Nanobody mutations against an Eggerthellaceae amino acid-binding protein

Target, an amino acid-binding protein from Eggerthellaceae: MISQLTVFLENREGRLASAIRTIAEAGINMQAMFLADTKDFGILRIFCDTPEKACRILREADYQAKLIDVVAVKVPNVPGSLSKLFDYLDDKDINVEYAHCFMVGDHAIDILKVADPALDVKLAAEGFEVCKPEDVYALD

Starting nanobody, numbered sequentially along the chain: EVKLVESGGGLVQPGGSLRLSCAASGSTEPFVLMGWYRQTPGKQRDLVADIFIDGVTDYGDSVKGRFTISRDNTKNTVYLQMNSLKPEDTAVYYCYGWPASGNEYWGQGTQVTVSS

Modelled complex:
Amino acid sequence: MISQLTVFLENREGRLASAIRTIAEAGINMQAMFLADTKDFGILRIFCDTPEKACRILREADYQAKLIDVVAVKVPNVPGSLSKLFDYLDDKDINVEYAHCFMVGDHAIDILKVADPALDVKLAAEGFEVCKPEDVYALD
Amino acid sequence: EVKLVESGGGLVQPGGSLRLSCAASGSTEPFVLMGWYRQTPGKQRDLVADIFIDGVTDYGDSVKGRFTISRDNTKNTVYLQMNSLKPEDTAVYYCYGWPASGNEYWGQGTQVTVSS
Repeated sequence: MISQLTVFLENREGRLASAIRTIAEAGINMQAMFLADTKDFGILRIFCDTPEKACRILREADYQAKLIDVVAVKVPNVPGSLSKLFDYLDDKDINVEYAHCFMVGDHAIDILKVADPALDVKLAAEGFEVCKPEDVYALD
Repeated sequence: EVKLVESGGGLVQPGGSLRLSCAASGSTEPFVLMGWYRQTPGKQRDLVADIFIDGVTDYGDSVKGRFTISRDNTKNTVYLQMNSLKPEDTAVYYCYGWPASGNEYWGQGTQVTVSS
């Protein structure tokens, strides 16, 4: 599994922009970000190449930030590729707590948060291309 | 005067089950994260499980598949269902809660003992 950064944003003006600026000023390359907004606060999830550094810097800047283990799946950027993955998850009754997708070149990276600690192994055995930490942190 | 109160600890045989509860009082808003750490004498506190206000969960490696965390946001309460308990699960279990900003809160701890 890989680490994804979660940041809680108070419902105050400029907190999102300030969090993003804090990461950028630290020289951290954000590959993707996702915002889930509730009426009371925002939940920002960030995929970057140095998630531990980003988490530490945000905590030092007085943000509530936490690393969460997720599965990253590499799929071709063609119609039906995502459907194949989620059809498998549905067929196996695997509960996905959240999922994010973003593009890298000619393929997509799917981020899956699941309770099953072996989902990465199960997906690899089914023939899906599961990203390892060394694959993510070597993206240069 | 936010206060976290744990309950449900005790003595149980290996293979048994316990359900821990932690209720928050004095808080006007739900915690964005609630959960449990545990500590054995002479060791650091280890993550057992936590749950975000939107229902996303995280588990320590040693409890995955055996423990289930849940929360009731209307009661500002977090629960830990512990199944297939092992002697290694013997520890003091501490409830904690993160507000949206500021310092986290900790409960007083409840003893769980798994012994035949």

All structures and binding outcomes described here were computational predictions, not measurements.

1. The first candidate took the starting nanobody as its template and changed Phe52 to Trp in CDR2 and Ala100 to Ser in CDR3. Phe52 had rested on target Thr6, Phe8, Lys66 and Ile68, while Ala100 had only grazed target Glu10 and Gln64. It was a better predicted binder and became the template. Trp52 kept those contacts except Phe8, and Ser100 lay against Phe8 and hydrogen-bonded to Glu10, a bond that binder Ser101 lost. The larger ring or the new hydroxyl may have helped.

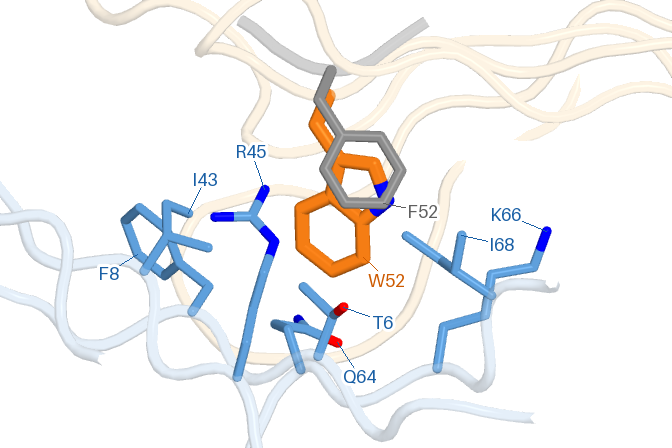
Phe52 to Trp near target Thr6, Phe8, Lys66 and Ile68, with the old side chain gray, the new one orange and target residues blue. Here and below, any dashes link polar atoms that lie close in one sampled model; some don't hold up in repeat predictions, and the text doesn't count them.

2. CDR2 residue Ile53, which lay against target Phe41, was mutated to Tyr. The result was a poorer predicted binder, and the template stayed. Tyr53 retained Phe41, reached target Thr38 and hydrogen-bonded to target Asp40. These added contacts did not explain the decline.

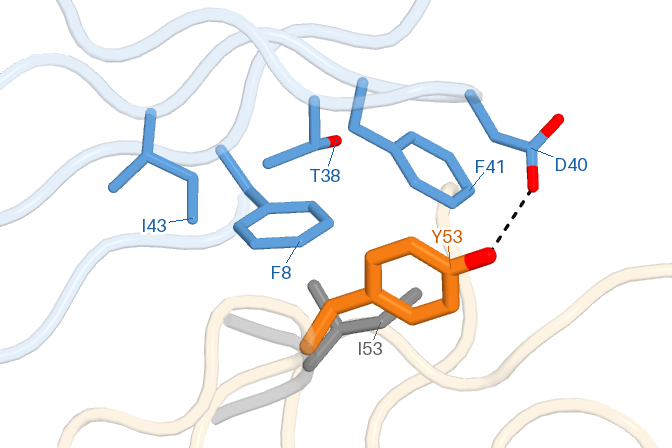
Ile53 to Tyr, with target Thr38, Asp40 and Phe41.

3. The mutation Val32 to Met altered a CDR1 side chain that touched target Phe8. This candidate was a much poorer predicted binder and was dropped. It could not be placed reliably on the target. The space beside Phe8 may have suited a short, branched side chain better than a long, flexible one.

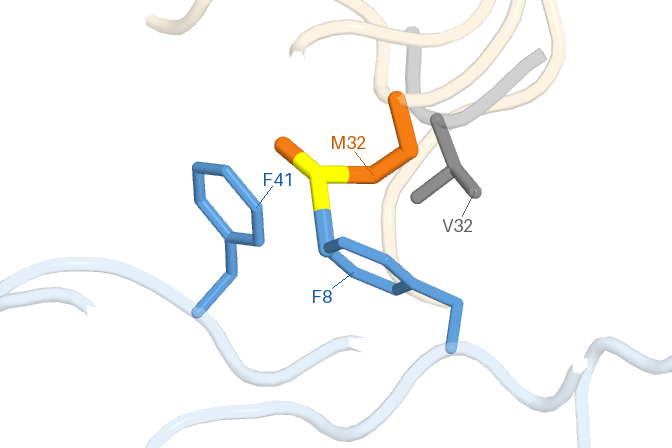
Val32 to Met, with target Phe8 and Phe41.

4. Leu33 to Tyr in CDR1 was combined with Val56 to Phe in CDR2. Leu33 had brushed target Lys66, and Val56 had sat against target Tyr98 and Lys113. The pair made a far poorer predicted binder and was not kept. The binding arrangement became uncertain, possibly because one or both rings crowded the interface.

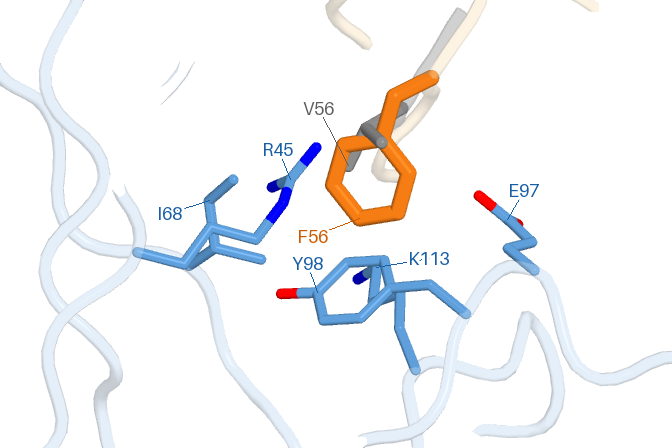
Val56 to Phe, with target Glu97, Tyr98 and Lys113.

5. This candidate carried Asp54 to Tyr in CDR2 and Ser101 to Val in CDR3. Asp54 had touched target Ile43 and formed a salt bridge with target Arg45, whereas Ser101 had made only glancing contact with target Asp62 and Gln64. A much poorer predicted binder resulted, leaving the template unchanged. No dependable complex emerged. Losing the acid beside Arg45 was a plausible cause, although Val101 may also have contributed.

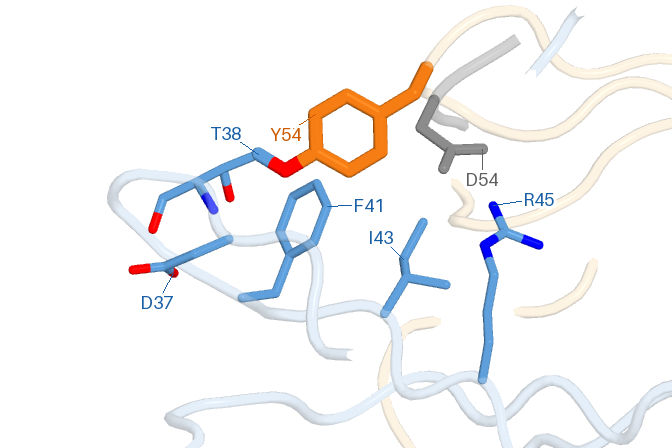
Asp54 to Tyr, with target Phe41, Ile43 and Arg45.

6. Trp52 to Glu and Gly55 to Tyr were introduced together in CDR2. Trp52 had covered target Thr6, Lys66 and Ile68, and Gly55 had scarcely reached target Glu97. The candidate was a better predicted binder, so both mutations entered the template. Glu52 touched target Phe8 and formed a salt bridge with target Arg45, while Tyr55 remained marginal to Glu97. Binder Val32 regained contact with target Phe41. The new charge pair was the likelier source of the gain, though neither mutation was tested alone.

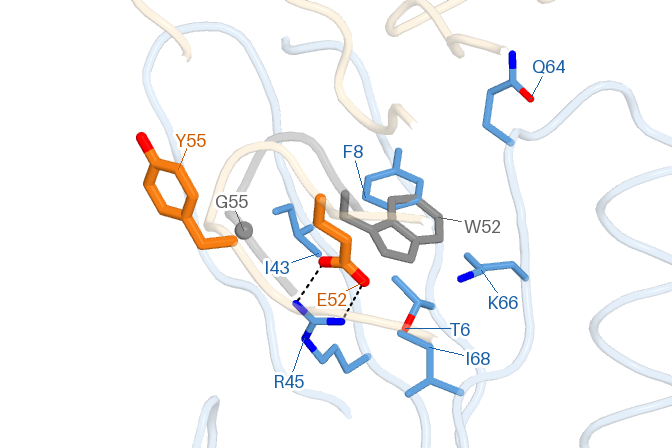
Trp52 to Glu and Gly55 to Tyr, with target Thr6, Phe8, Arg45, Lys66 and Ile68.

7. The next mutations were Thr57 to Lys in CDR2 and Ser100 to Tyr in CDR3. Thr57 had hydrogen-bonded through its backbone to target Glu97 and Lys113, and its side chain had also touched and hydrogen-bonded to Glu97. Ser100 had leaned on target Phe41. Together they gave a poorer predicted binder, which was set aside. Lys57 kept the backbone bond to Lys113 but traded the other contacts for a salt bridge to Glu97, and Tyr100 touched target Glu10 and Phe41. The salt bridge may have been a poor substitute for threonine's close fit, or Tyr100 may have been too bulky.

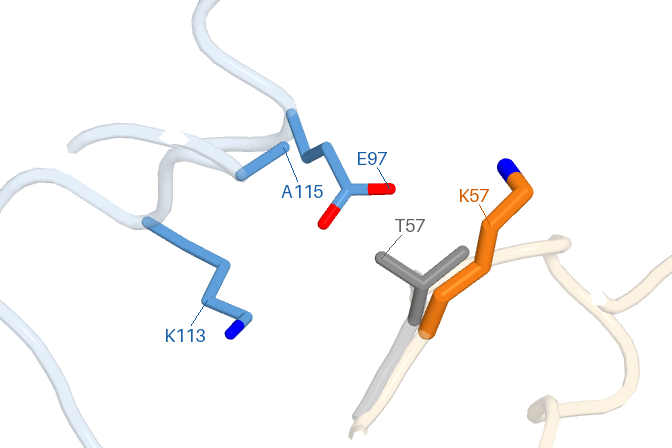
Thr57 to Lys, with target Glu97, Lys113 and Ala115.

8. Asp58 to Ser in CDR2 was paired with Ser100 to Gly in CDR3. Asp58 had formed a salt bridge with target Lys66, and Ser100 had touched target Phe41. This too was a poorer predicted binder than the template, which was retained. Ser58 only skimmed Lys66 and target Ile68, and Gly100 hardly met target Glu10. Binder Glu52 picked up a salt bridge to Lys66, apparently too little to offset the contacts lost at both positions.

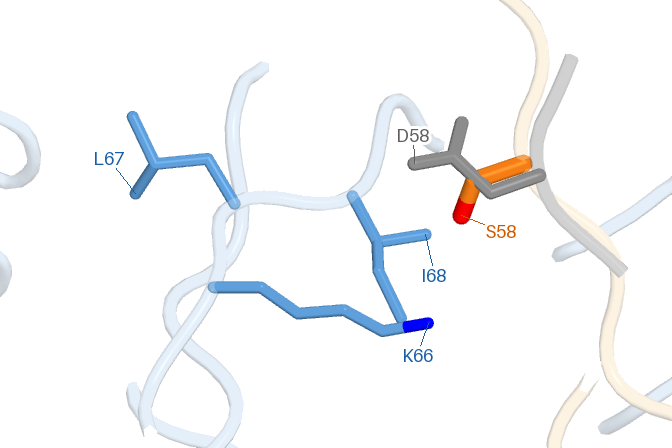
Asp58 to Ser, with target Lys66, Leu67 and Ile68.

9. Ile53 to Tyr was tried again, now beside Glu52 and Tyr55, with Ile53 still against target Phe41. The candidate was a comparable predicted binder and did not replace the template. Tyr53 touched only Phe41, suggesting that the ring simply took over the nonpolar role of isoleucine.

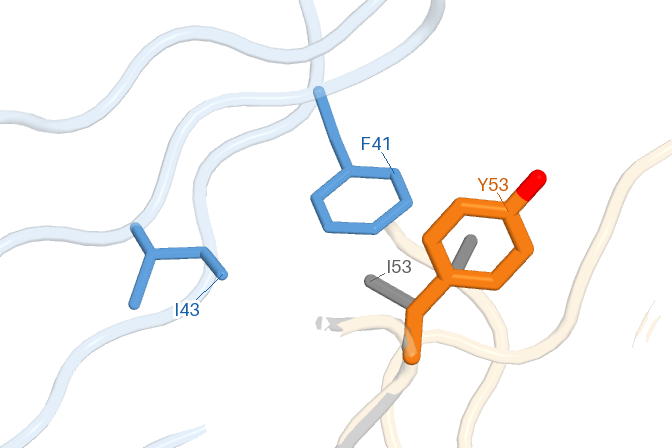
Ile53 to Tyr, with target Phe41 and Ile43.

10. In CDR1, Phe31, which had no consistent contact with the target, was changed to Trp. This single mutation produced a much better predicted binder and was carried forward. Trp31 made no lasting contact either, but its neighbors did: Pro30 reached target Asp40, Val32 added target Ile43, and Leu33 moved from target Lys66 to Phe8. Binder Asp54 lost its contact with Ile43 and its salt bridge to target Arg45. The larger ring probably acted indirectly, settling CDR1 against the target's nonpolar strand residues.

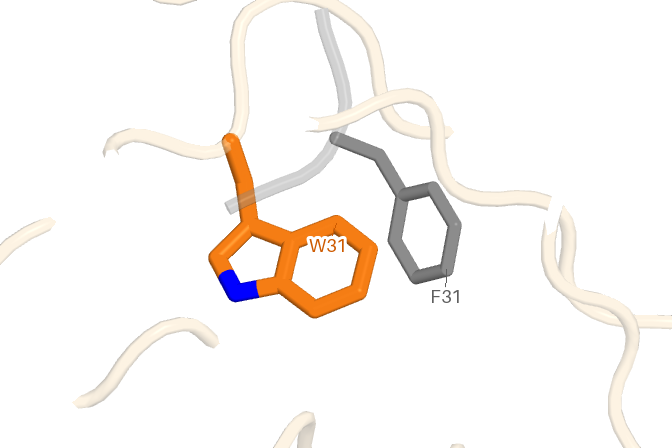
Phe31 to Trp, with no target residue near enough to be shown.

11. On the Trp31 template, Ile53 still touched target Phe41 and was again mutated to Tyr. The candidate was neither a better nor a poorer predicted binder to any clear degree, and Ile53 was kept. Tyr53 merely preserved the Phe41 contact, so the extra bulk and hydroxyl appeared to offer nothing.

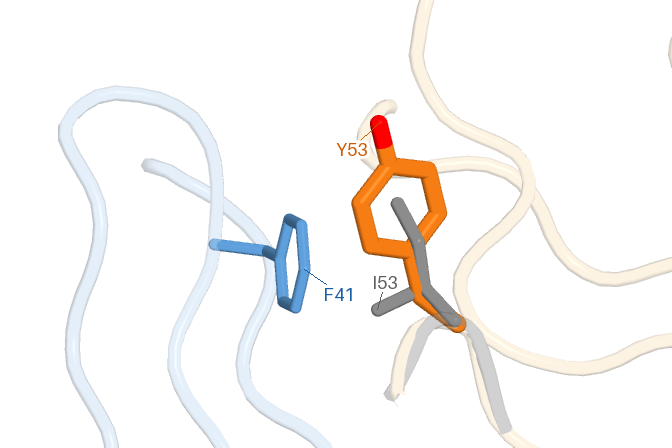
Ile53 to Tyr, with target Phe41.

12. Thr57 to Ser in CDR2 accompanied Ser100 to Arg in CDR3. Thr57 had been hydrogen-bonded to target Glu97 and Lys113, while Ser100 now touched target Asp40 and shared a backbone-to-backbone hydrogen bond with target Asn11. The outcome was a far poorer predicted binder, and neither mutation was kept. The nanobody shifted on the target. Ser57 held Lys113 but exchanged Glu97 for target Lys66, and Arg100 lost Asn11 while touching target Phe41 and forming a salt bridge with Asp40. The CDR1 contacts gained in candidate 10 disappeared, and binder Asp58 approached the like-charged target Asp69. Either mutation could have caused the displacement.

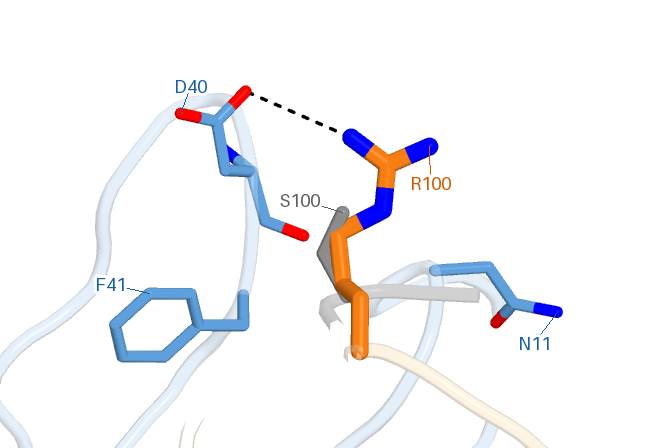
Ser100 to Arg, with target Asn11, Asp40 and Phe41.

13. Thr57 to Gly, made alone, removed the side chain from the CDR2 residue bonded to target Glu97 and Lys113. It yielded a much poorer predicted binder and was discarded. Gly57 retained only faint contact with Lys113. Binder Val56 took up a backbone bond to Glu97 but left target Tyr98 and Lys113. Threonine's branched, strand-favoring side chain probably kept this segment aligned, consistent with the declines in the candidates carrying Lys57 or Ser57.

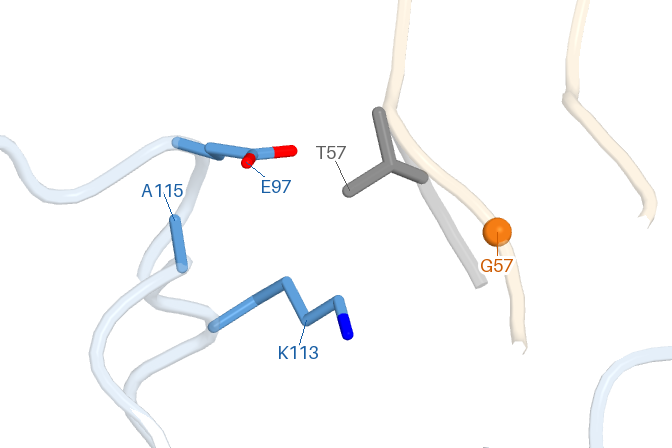
Thr57 to Gly, with target Glu97, Lys113 and Ala115.

14. CDR3 residue Gly102, in slight contact with target Glu10, became Asp. The candidate was a poorer predicted binder, and the template stood. Asp102 formed a salt bridge with target Arg15 but also sat close to the negative charge of Glu10. Binder Val32 lost target Ile43, and framework Lys64 lost its salt bridge to target Asp69. Repulsion from Glu10, or the loss of glycine's flexibility, may have outweighed the new charge pair.

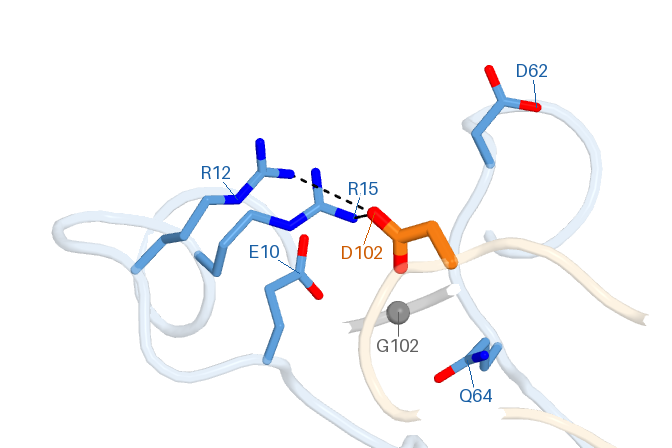
Gly102 to Asp, with target Glu10, Arg15 and Gln64.

15. Tyr96 to Ile replaced a CDR3 residue that hydrogen-bonded to target Gln64. The mutation made the nanobody a poorer predicted binder and was not adopted. Ile96 had no persistent target contact, and binder Pro30 and Val32 lost target Asp40 and Ile43, respectively. The shorter, nonpolar side chain could not supply the hydrogen bond, which likely had helped position the nanobody.

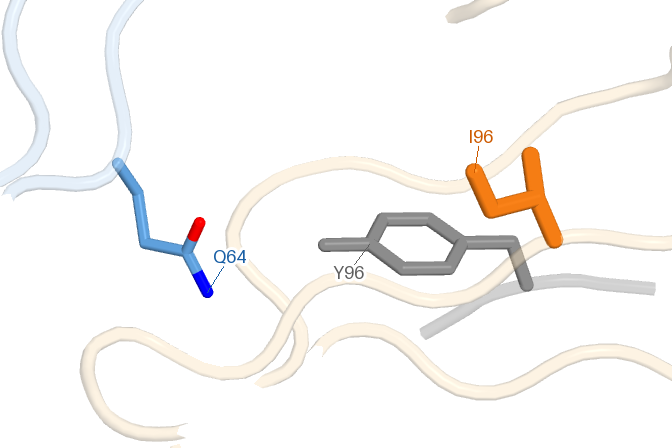
Tyr96 to Ile, with target Gln64.

Candidate 10 was the best overall and a much better predicted binder than the starting nanobody, with a confidently modelled interface. Relative to the start, it carried Phe31 to Trp, Phe52 to Glu, Gly55 to Tyr and Ala100 to Ser.

Final nanobody: EVKLVESGGGLVQPGGSLRLSCAASGSTEPWVLMGWYRQTPGKQRDLVADIEIDYVTDYGDSVKGRFTISRDNTKNTVYLQMNSLKPEDTAVYYCYGWPSSGNEYWGQGTQVTVSS

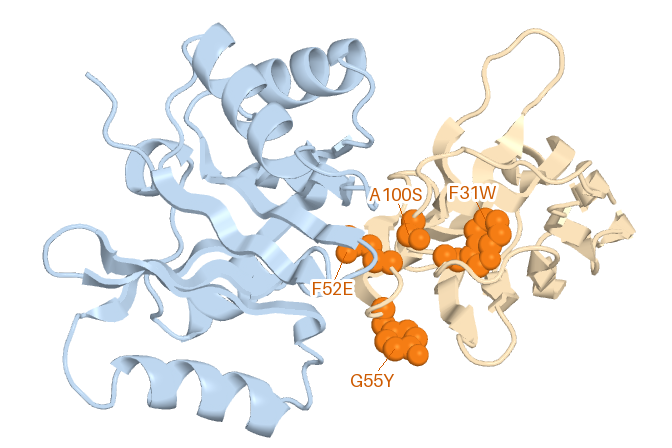
The whole final complex, with the target pale blue, the binder pale orange and side chains differing from the start as orange spheres.

The predictions favored compact nonpolar side chains against target Phe8, Phe41 and Ile43, supplied by binder Pro30, Val32, Leu33 and Ile53, with Trp31 apparently supporting them indirectly. They favored Thr57 bonded to target Glu97 and Lys113, beside a small Val56 on target Tyr98. Acidic binder residues suited the target's positive charges, with Glu52 facing Arg45 and Asp50 and Asp58 facing Lys66. In CDR3, the preferred arrangement had Tyr96 hydrogen-bonded to target Gln64, Trp98 across target Phe8, Leu9, Glu10 and Gln64, and a small Ser100 beside target Asn11.

The predictions argued against lengthening binder Val32, replacing Thr57 or Tyr96, and placing an acid at 102 near target Glu10, while Tyr53 was neutral at best. Aromatic rings at binder positions 33, 54 and 56, loss of Asp58 and replacements of Ser100 were also disfavored, though only as parts of paired mutations.